Biochemist: What surface does this antibody Fv cover on its target, large ribosomal subunit protein eL22 from Digenea?

The target is: MVVATAQKKKPQKPSGKKKQVHRFTIGCAPKVIDEDILDMVSLEKYLKERIKVNNKLNNLGKEVHIDHESNSVTVTANIPFSKRYLKYLTKKYLKRHKLRDFLRVVSKSKDSYELRFYNFETEDTDNEDED

The starting design is: VH: DVQLQESGPSLVKPSQTLSLTCSVTGDSVTGATWSWIRKFPGNRLEYMGYVSIVGTTNYNPSLKSRISITRDTSKNQYYLDLNSVTTEDTATYYCANILGVYWGQGTLVTVSA VL: DIVLTQSPATLSVTPGNSVSLSCRASQSVYTNFHWYQQKSHESPRLLIKYATTLESGIPSRFRGRGRGTRFRLSINSVETEDFGMYFCQQGNGRPSTFGGGTKLEIK

A model of the two together, with the target as the first chain:
């Protein structure tokens, strides 16, 4: 929930959090990079269109910035923004592009996900990040 | 060991469809992304397109209305179809995986009346 | 389309000397950039992938560097088997594109 841009009111809510930058990255495993099945521009656009701020789409303003590099997309948020919400949106993106049967979204670090091919014999068996 | 080999006609008449086959050995045709690249006289290379490891295709827009790349899992082959050829389509055609680690030997296709 | 401009078009070198080939992209391709060698009557051969990574089996005298729009391929102490055509390729933009090539020839 975004607190900072609401109408200025005399009583302040008890803070959920002080303003803190949240930065999350979606990257790709080497095999996924090599096979060129993902378009980071398309993923960035999807996230820009689907991330809600104040429960509204297309309302990113200065609170959420999204950019990409060749094989990654980074979301930087000045509002409360969960890593799990990013995972949810990324899974929806994969489904929309008919990649959900081929790619899983795996937590690589506190601040990142990695897209990997399913491979039962050699794949890391860590569950998808459920933080 | 992965090997690729192009096959098909060496001479095609204008307005016909150029059809080439790439036979893949040492890997499954569904185990990688496979591409077609051509080299024109004068050493100019053109990336024609690919069929991805997941079966999607990506085509050079300059060819989009004329090109089709497909694969056949049972024969372990993938194919190039280029419609409505002209003499400007005369080139050496290569099959390769997307990153160009493996290449076929290339096949010269001449488009001539 | 992203245009890759290779220079020089031709480079004459005596074996044992070192050379550097340039490739410039019309817009950023980050590090999605590769170098190939093609000798007469042979298929292209991948030398360097992702701007700087030497492909397996390629001699260490080959070195790639650069990111963004400016890339170089260096060959230290050119050997006689190194003569031929060199092409750069970008895979960031669609379609993927190649440079016009640099011919490396004996001086």
């Amino acid at each position: 929930m975004v607190v900072a841009t609401a109408q200025k009111k005399k009583p302040q809510k008890p803070s959920g959090k002080k303003k803190q930058v949240h930065r999350f990255t979606i990257g790709c495993a080497p095999k996924v990079i090599d096979e060129d099945i993902l378009d980071m521009v398309s993923l960035e656009k999807y996230l820009k269109e689907r991330i809600k701020v104040n429960n509204k789409l297309n309302n990113l303003g200065k609170e959420v910035h999204i950019d990409h590099e060749s094989n990654s997309v980074t979301v930087t948020a000045n509002i409360p923004f969960s890593k799990r919400y990013l995972k949810y949106l990324t899974k929806k993106y994969l489904k929309r592009h008919k990649l959900r049967d081929f790619l899983r979204v795996v937590s690589k670090s506190k601040d990142s996900y990695e897209l990997r091919f399913y491979n039962f014999e050699t794949e890391d068996t860590d569950n998808e990040d459920e933080d | 060991d992965v090997q690729l080999q192009e096959s098909g006609p060496s001479l095609v008449k204008p307005s016909q469809t150029l059809s080439l086959t790439c036979s893949v050995t040492g890997d499954s045709v569904t185990g990688a992304t496979w591409s077609w690249i051509r080299k024109f006289p004068g050493n100019r290379l053109e990336y024609m397109g690919y069929v991805s490891i997941v079966g999607t295709t990506n085509y050079n827009p300059s060819l989009k209305s004329r090109i089709s790349i497909t694969r056949d899992t049972s024969k372990n082959q993938y194919y190039l179809d280029l419609n409505s050829v002209t003499t400007e389509d005369t080139a050496t055609y290569y099959c390769a995986n997307i990153l160009g680690v493996y290449w076929g030997q290339g096949t010269l296709v001449t488009v001539s009346a | 389309d992203i245009v890759l401009t290779q220079s020089p078009a031709t480079l004459s070198v005596t074996p044992g000397n070192s050379v550097s080939l340039s490739c410039r992209a019309s817009q950023s391709v980050y590090t999605n950039f590769h170098w190939y060698q093609q000798k007469s009557h042979e298929s292209p051969r991948l030398l360097i992938k992702y701007a700087t990574t030497l492909e397996s089996g390629i001699p260490s005298r080959f070195r790639g560097r650069g990111r963004g729009t400016r890339f170089r391929l260096s060959i230290n102490s050119v050997e006689t088997e190194d003569f031929g055509m060199y092409f750069c390729q970008q895979g960031n933009g669609r379609p993927s594109t190649f440079g016009g090539g640099t011919k490396l020839e004996i001086k």

Structural biologist: It covers an acidic stretch, Asp34, Glu35 and Asp36, along with hydrophobic Ile33, Ile37, Phe102 and Phe117, and polar Lys31 and Ser70. Numbering is sequential along each chain, rather than by an antibody scheme. All structures, gains and losses here are computed, not measured.

Biochemist: What does light-chain tyrosine 50 to methionine do?

Structural biologist: It is expected to reduce affinity greatly from the starting design. The tyrosine, in CDR-L2, rests against target Ile33 and hydrogen-bonds to Asp34. Methionine has neither ring nor hydroxyl, and no reliable binding arrangement emerges.

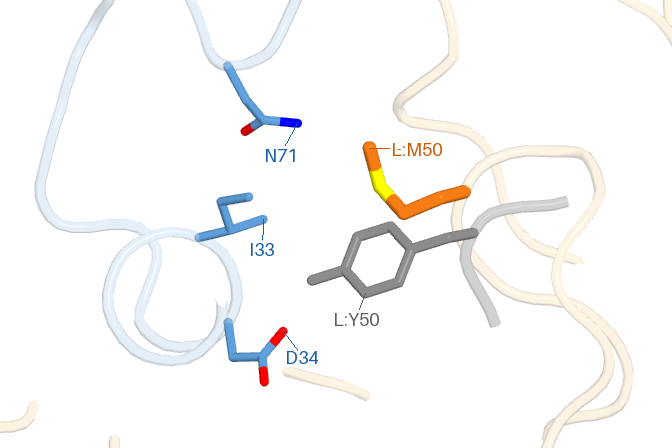
Light-chain tyrosine 50 to methionine, with the old side chain gray, the new one orange, and target Ile33, Asp34 and Asn71 blue. Throughout, dashed lines are the polar contacts of just the one model drawn; the description keeps to bonds found in a majority of the models.

Biochemist: And heavy-chain isoleucine 98 to tyrosine?

Structural biologist: A predicted gain makes this the running best. The CDR-H3 isoleucine lies against target Glu35 and Asp36. Tyrosine keeps the Asp36 contact and adds a hydrogen bond to it, which probably suits this acidic patch better than a pure hydrocarbon.

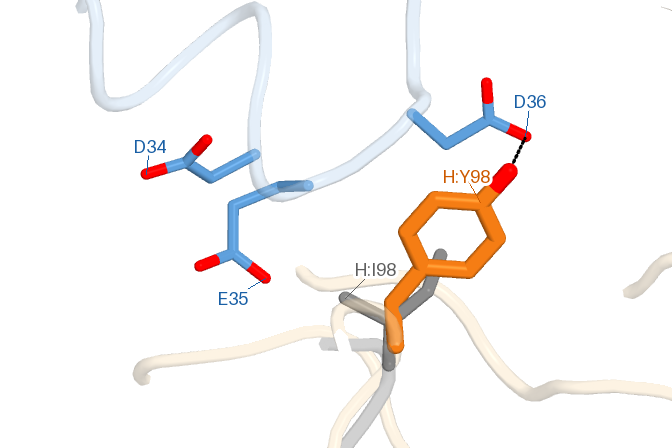
Heavy-chain isoleucine 98 to tyrosine, beside target Asp34, Glu35 and Asp36.

Biochemist: What about light-chain tyrosine 50 to phenylalanine?

Structural biologist: That is computed to be strongly unfavorable. Only the hydroxyl is removed, which suggests its bond to target Asp34 matters, though this design's placement is too uncertain to read contacts from.

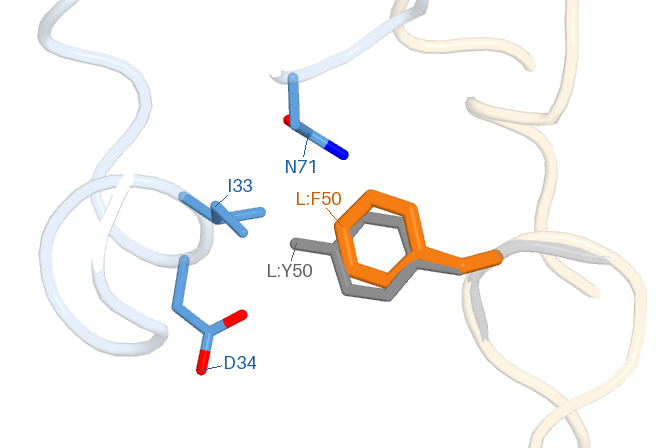
Light-chain tyrosine 50 to phenylalanine, overlaid on the earlier pose near target Ile33 and Asp34.

Biochemist: How does heavy-chain valine 54 to isoleucine fare?

Structural biologist: It is expected to enhance affinity and is carried forward. In CDR-H2, valine touches target Ile37 and Phe102, whereas isoleucine touches only Phe102. The larger side chain may fit that hydrophobic surface better, but the contacts alone do not explain the gain.

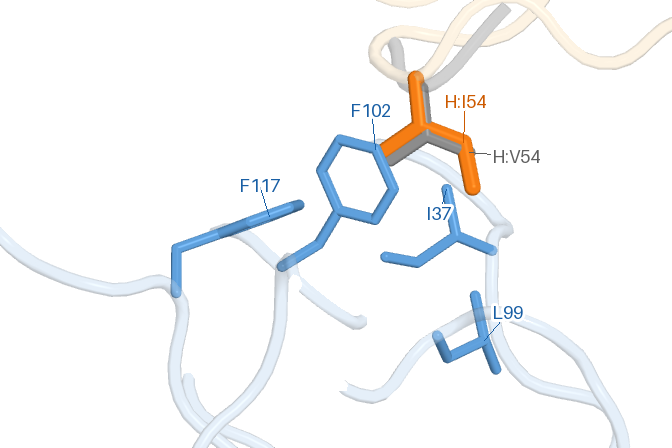
Heavy-chain valine 54 to isoleucine, with target Ile37, Leu99, Phe102 and Phe117.

Biochemist: Suppose heavy-chain alanine 32 to serine accompanies heavy-chain tyrosine 98 to arginine?

Structural biologist: The pair gives a predicted loss. Alanine, in CDR-H1, only grazes target Glu35, and serine grazes Lys31 too. Arginine lies along target Asp34 and Asp36, trading tyrosine's Asp36 hydrogen bond for one to the Asp34 backbone. This design cannot separate the two effects.

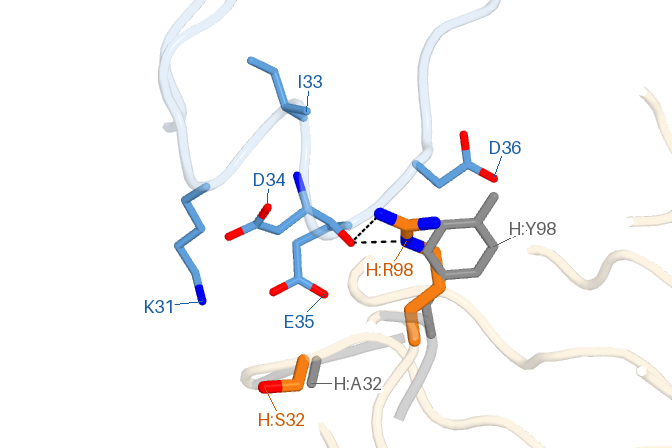
Heavy-chain alanine 32 to serine and tyrosine 98 to arginine, near target Lys31 and Ile33 through Asp36.

Biochemist: And heavy-chain threonine 56 to aspartate with light-chain tyrosine 30 to asparagine?

Structural biologist: Together they are expected to reduce affinity. Neither residue at heavy-chain 56 steadily contacts the target. The CDR-L1 tyrosine leans on target His68 and Glu69, while asparagine merely brushes them and Ser70. Lost packing could be responsible, as could extra negative charge near an acidic site.

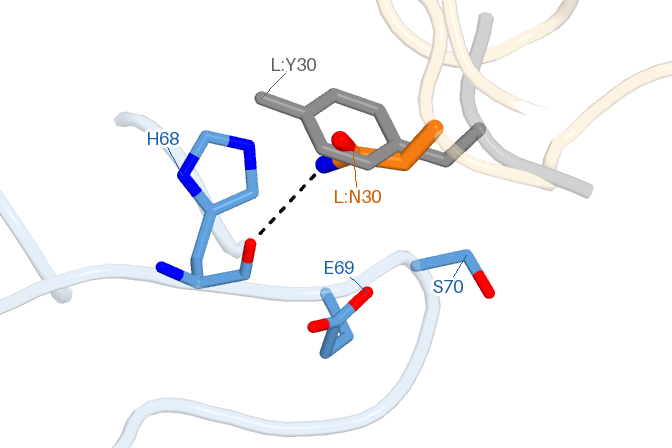
Light-chain tyrosine 30 to asparagine, beside target His68, Glu69 and Ser70.

Biochemist: What of heavy-chain tyrosine 98 to arginine with light-chain arginine 94 to tyrosine?

Structural biologist: The predicted loss is large. Heavy-chain Arg98 again bonds to the backbone of target Asp34 in place of Asp36. In CDR-L3, the salt bridge from Arg94 to target Asp36 disappears, and tyrosine finds no lasting contact. Heavy-chain Tyr50 also loses its packing against that aspartate, so weakened contacts around it plausibly add up.

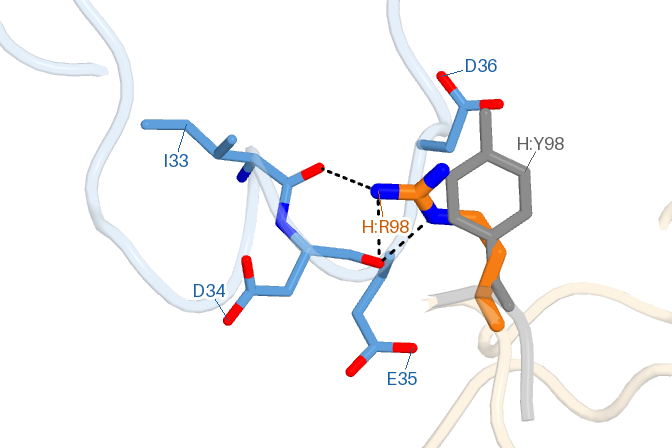
Heavy-chain tyrosine 98 to arginine, with target Ile33 through Asp36.

Biochemist: What happens with heavy-chain isoleucine 54 to serine?

Structural biologist: Affinity is expected to fall sharply. Isoleucine sits against target Phe102, and small, polar serine is probably a poor partner for that ring. The resulting complex cannot be modelled with confidence.

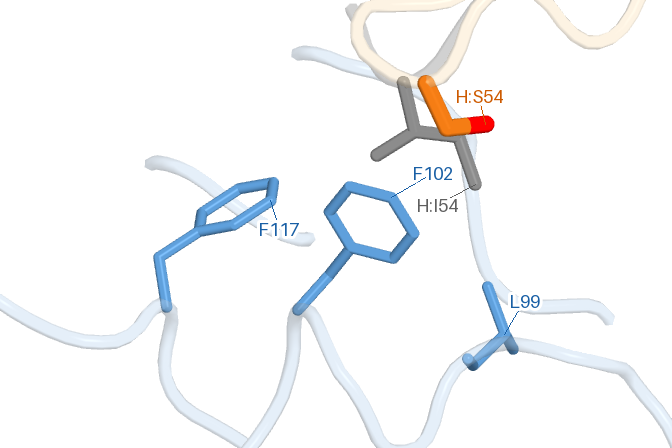
Heavy-chain isoleucine 54 to serine, overlaid on the earlier pose near target Leu99, Phe102 and Phe117.

Biochemist: And light-chain tyrosine 50 to threonine?

Structural biologist: This brings a large predicted loss, with no dependable pose. Threonine has a hydroxyl, but is presumably too short to reach target Asp34 while covering Ile33. Taken with methionine and phenylalanine, it suggests the position needs both tyrosine's reach and its hydroxyl.

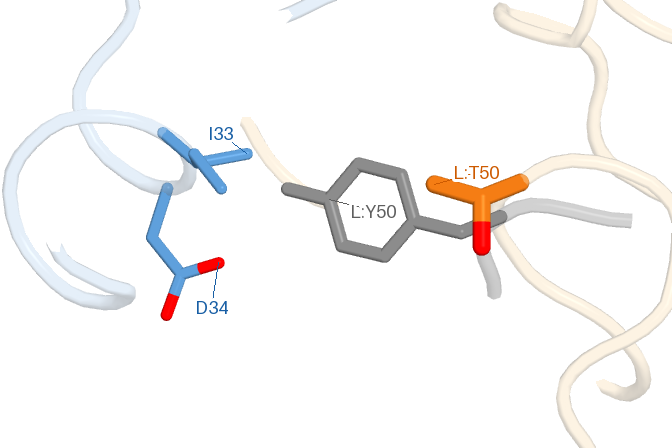
Light-chain tyrosine 50 to threonine, beside target Ile33 and Asp34.

Biochemist: How about heavy-chain glycine 31 to aspartate?

Structural biologist: It is computed to be highly unfavorable. Both residues bond to target Lys31 through the CDR-H1 backbone, so the contacts offer no explanation. The loop may prefer glycine's flexibility, and the acidic site may repel a carboxylate.

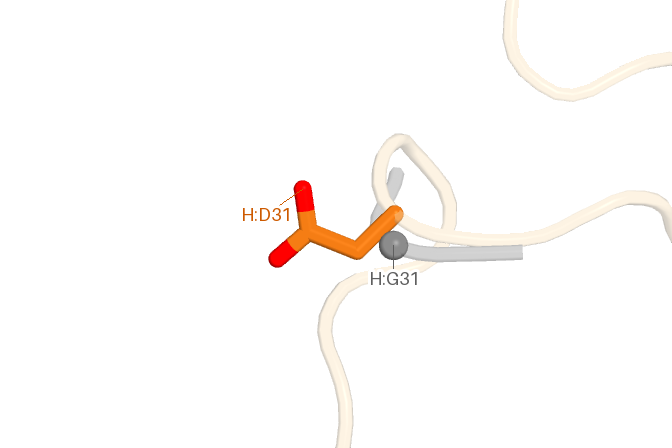
Heavy-chain glycine 31 to aspartate, with no target residue close enough to draw.

Biochemist: And heavy-chain glycine 31 to leucine?

Structural biologist: That is also a predicted loss, though smaller than with aspartate. The backbone bond to target Lys31 again survives. Since leucine is neutral, simply having a side chain here may be costly, with negative charge adding to the penalty.

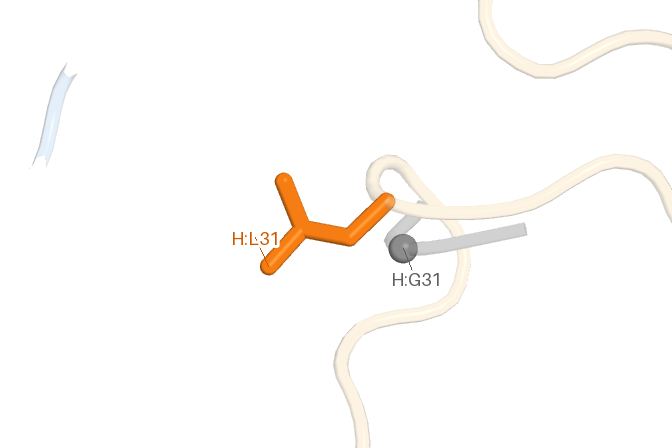
Heavy-chain glycine 31 to leucine, with no target residue within drawing range.

Biochemist: What does light-chain tyrosine 30 to threonine do?

Structural biologist: It is computed to be favorable and joins the running best. Threonine retains tyrosine's packing against target His68 and Glu69 and adds a hydrogen bond to the Ser70 backbone. Elsewhere, heavy-chain Ile53 meets target Ile37, light-chain Asn92 bonds to target His68, and light-chain Arg94 gains a salt bridge with target Asp39. A compact side chain that still packs, as asparagine scarcely does, may let the surfaces settle closer.

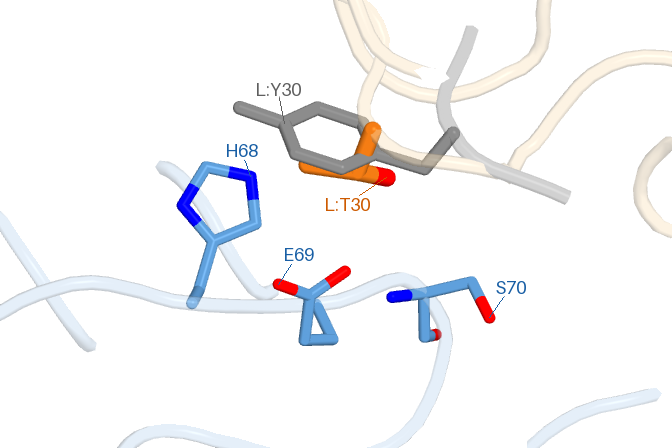
Light-chain tyrosine 30 to threonine, beside target His68, Glu69 and Ser70.

Biochemist: What about heavy-chain serine 52 to histidine?

Structural biologist: The replacement is expected to reduce affinity. Serine, in CDR-H2, hardly reaches target Ile37. Histidine presses against Asp36 and Ile37 and bonds to the backbones of Glu35 and Asp36, but heavy-chain Tyr50 loses its own bond to the target Asp36 backbone. The added bulk may disturb a well-placed neighbor.

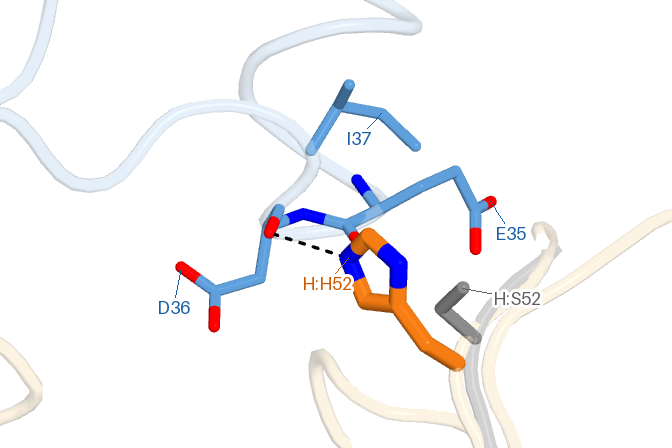
Heavy-chain serine 52 to histidine, with target Glu35, Asp36 and Ile37.

Biochemist: And heavy-chain tyrosine 98 to arginine by itself?

Structural biologist: Alone, it gives a predicted loss. Arginine still touches target Asp36, but hydrogen-bonds to the Ile33 and Asp34 backbones instead. Light-chain Tyr50 gains contact with target Ser70 while losing its Asp34 bond, and heavy-chain Ile53 leaves target Ile37. The new charge forms no salt bridge despite its acidic surroundings, and apparently unsettles other contacts.

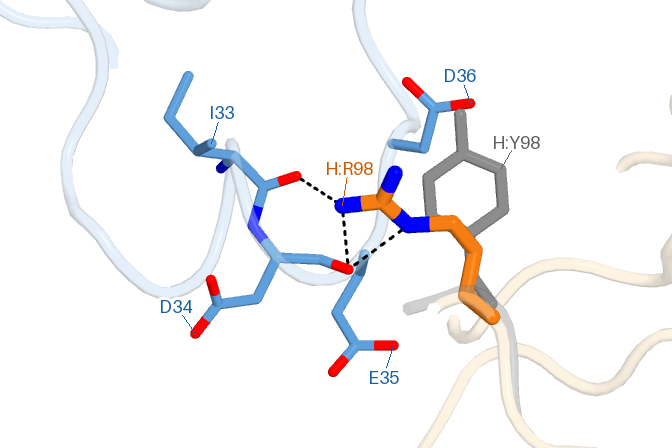
Heavy-chain tyrosine 98 to arginine, near target Ile33 through Asp36.

Biochemist: How do heavy-chain alanine 32 to leucine and light-chain glycine 93 to arginine fare together?

Structural biologist: They are expected to enhance affinity, and both enter the running best. Leucine, like alanine, only skims target Glu35, and also brushes Lys31. Where the CDR-L3 glycine has no steady contact, arginine lies against target Val41, and neighboring light-chain Arg94 gains a bond to the target Asp36 backbone. The light-chain contacts change more, but neither replacement can be credited alone.

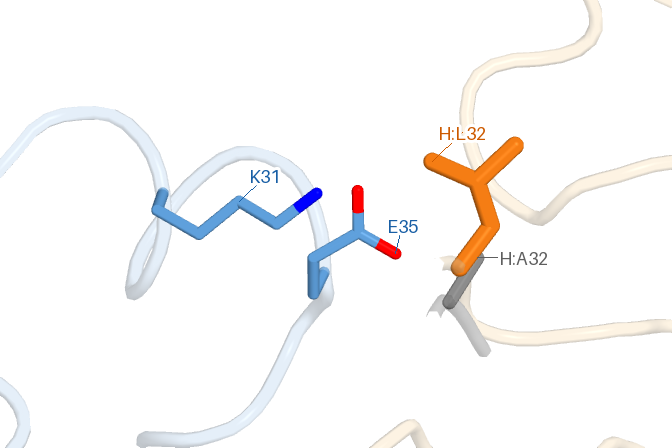
Heavy-chain alanine 32 to leucine, beside target Lys31 and Glu35.

Biochemist: And heavy-chain threonine 33 to valine?

Structural biologist: A large loss is predicted. This CDR-H1 threonine nestles against target Glu35, hydrogen-bonding to both its backbone and side chain. Valine is similar in shape but lacks the hydroxyl, which points to lost hydrogen bonding, although there is no trustworthy pose to confirm it.

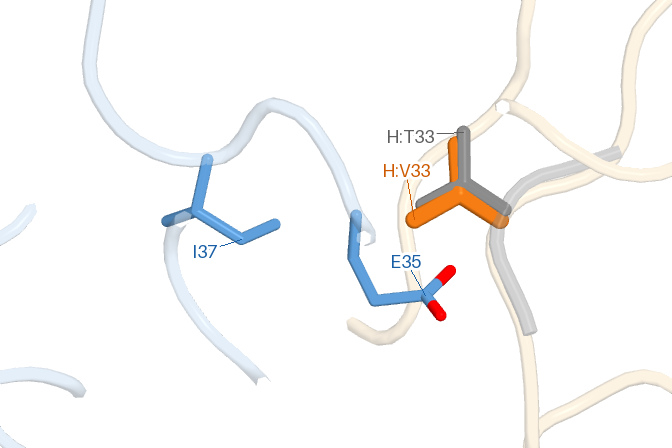
Heavy-chain threonine 33 to valine, overlaid on the earlier pose near target Glu35 and Ile37.

Biochemist: Which design is best overall?

Structural biologist: The one carrying heavy-chain Leu32, Ile54 and Tyr98 with light-chain Thr30 and Arg93. It shows a large predicted gain over the start and a confidently modelled interface.

Its sequence is: VH: DVQLQESGPSLVKPSQTLSLTCSVTGDSVTGLTWSWIRKFPGNRLEYMGYVSIIGTTNYNPSLKSRISITRDTSKNQYYLDLNSVTTEDTATYYCANYLGVYWGQGTLVTVSA VL: DIVLTQSPATLSVTPGNSVSLSCRASQSVTTNFHWYQQKSHESPRLLIKYATTLESGIPSRFRGRGRGTRFRLSINSVETEDFGMYFCQQGNRRPSTFGGGTKLEIK

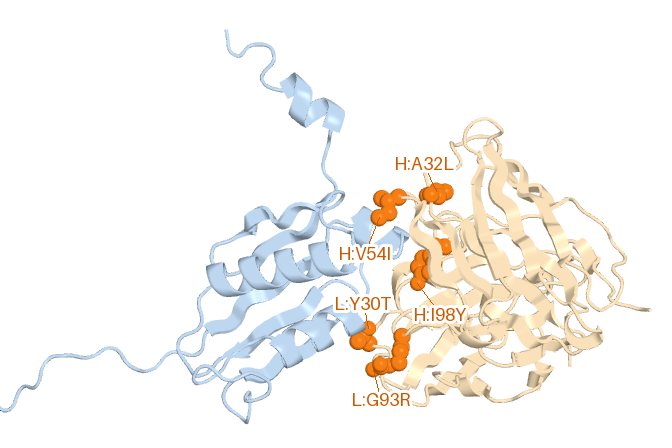
The whole final complex, with the target pale blue, the binder pale orange, and side chains that differ from the start as orange spheres.

Biochemist: So what does this target want from a binder?

Structural biologist: The predictions favor precisely placed partners for its acidic stretch: light-chain Tyr50 for target Asp34, heavy-chain Thr33 for target Glu35, and positively charged light-chain Arg94 for target Asp36 and Asp39. Heavy-chain Tyr50 and Tyr98 also flank target Asp36, though Tyr98 shows only packing in the best design.

Around that core, they favor hydrophobic heavy-chain Ile53 and Ile54 against target Ile37, Phe102 and Phe117, compact light-chain Thr30 against target His68 and Glu69, and heavy-chain Leu32 paired with light-chain Arg93.

They disfavor replacing light-chain Tyr50 or heavy-chain Gly31 and Thr33, and probably light-chain Arg94. On the heavy chain, they also disfavor polar serine at 54, and histidine at 52 or arginine at 98, whose new bonds come at the expense of existing ones.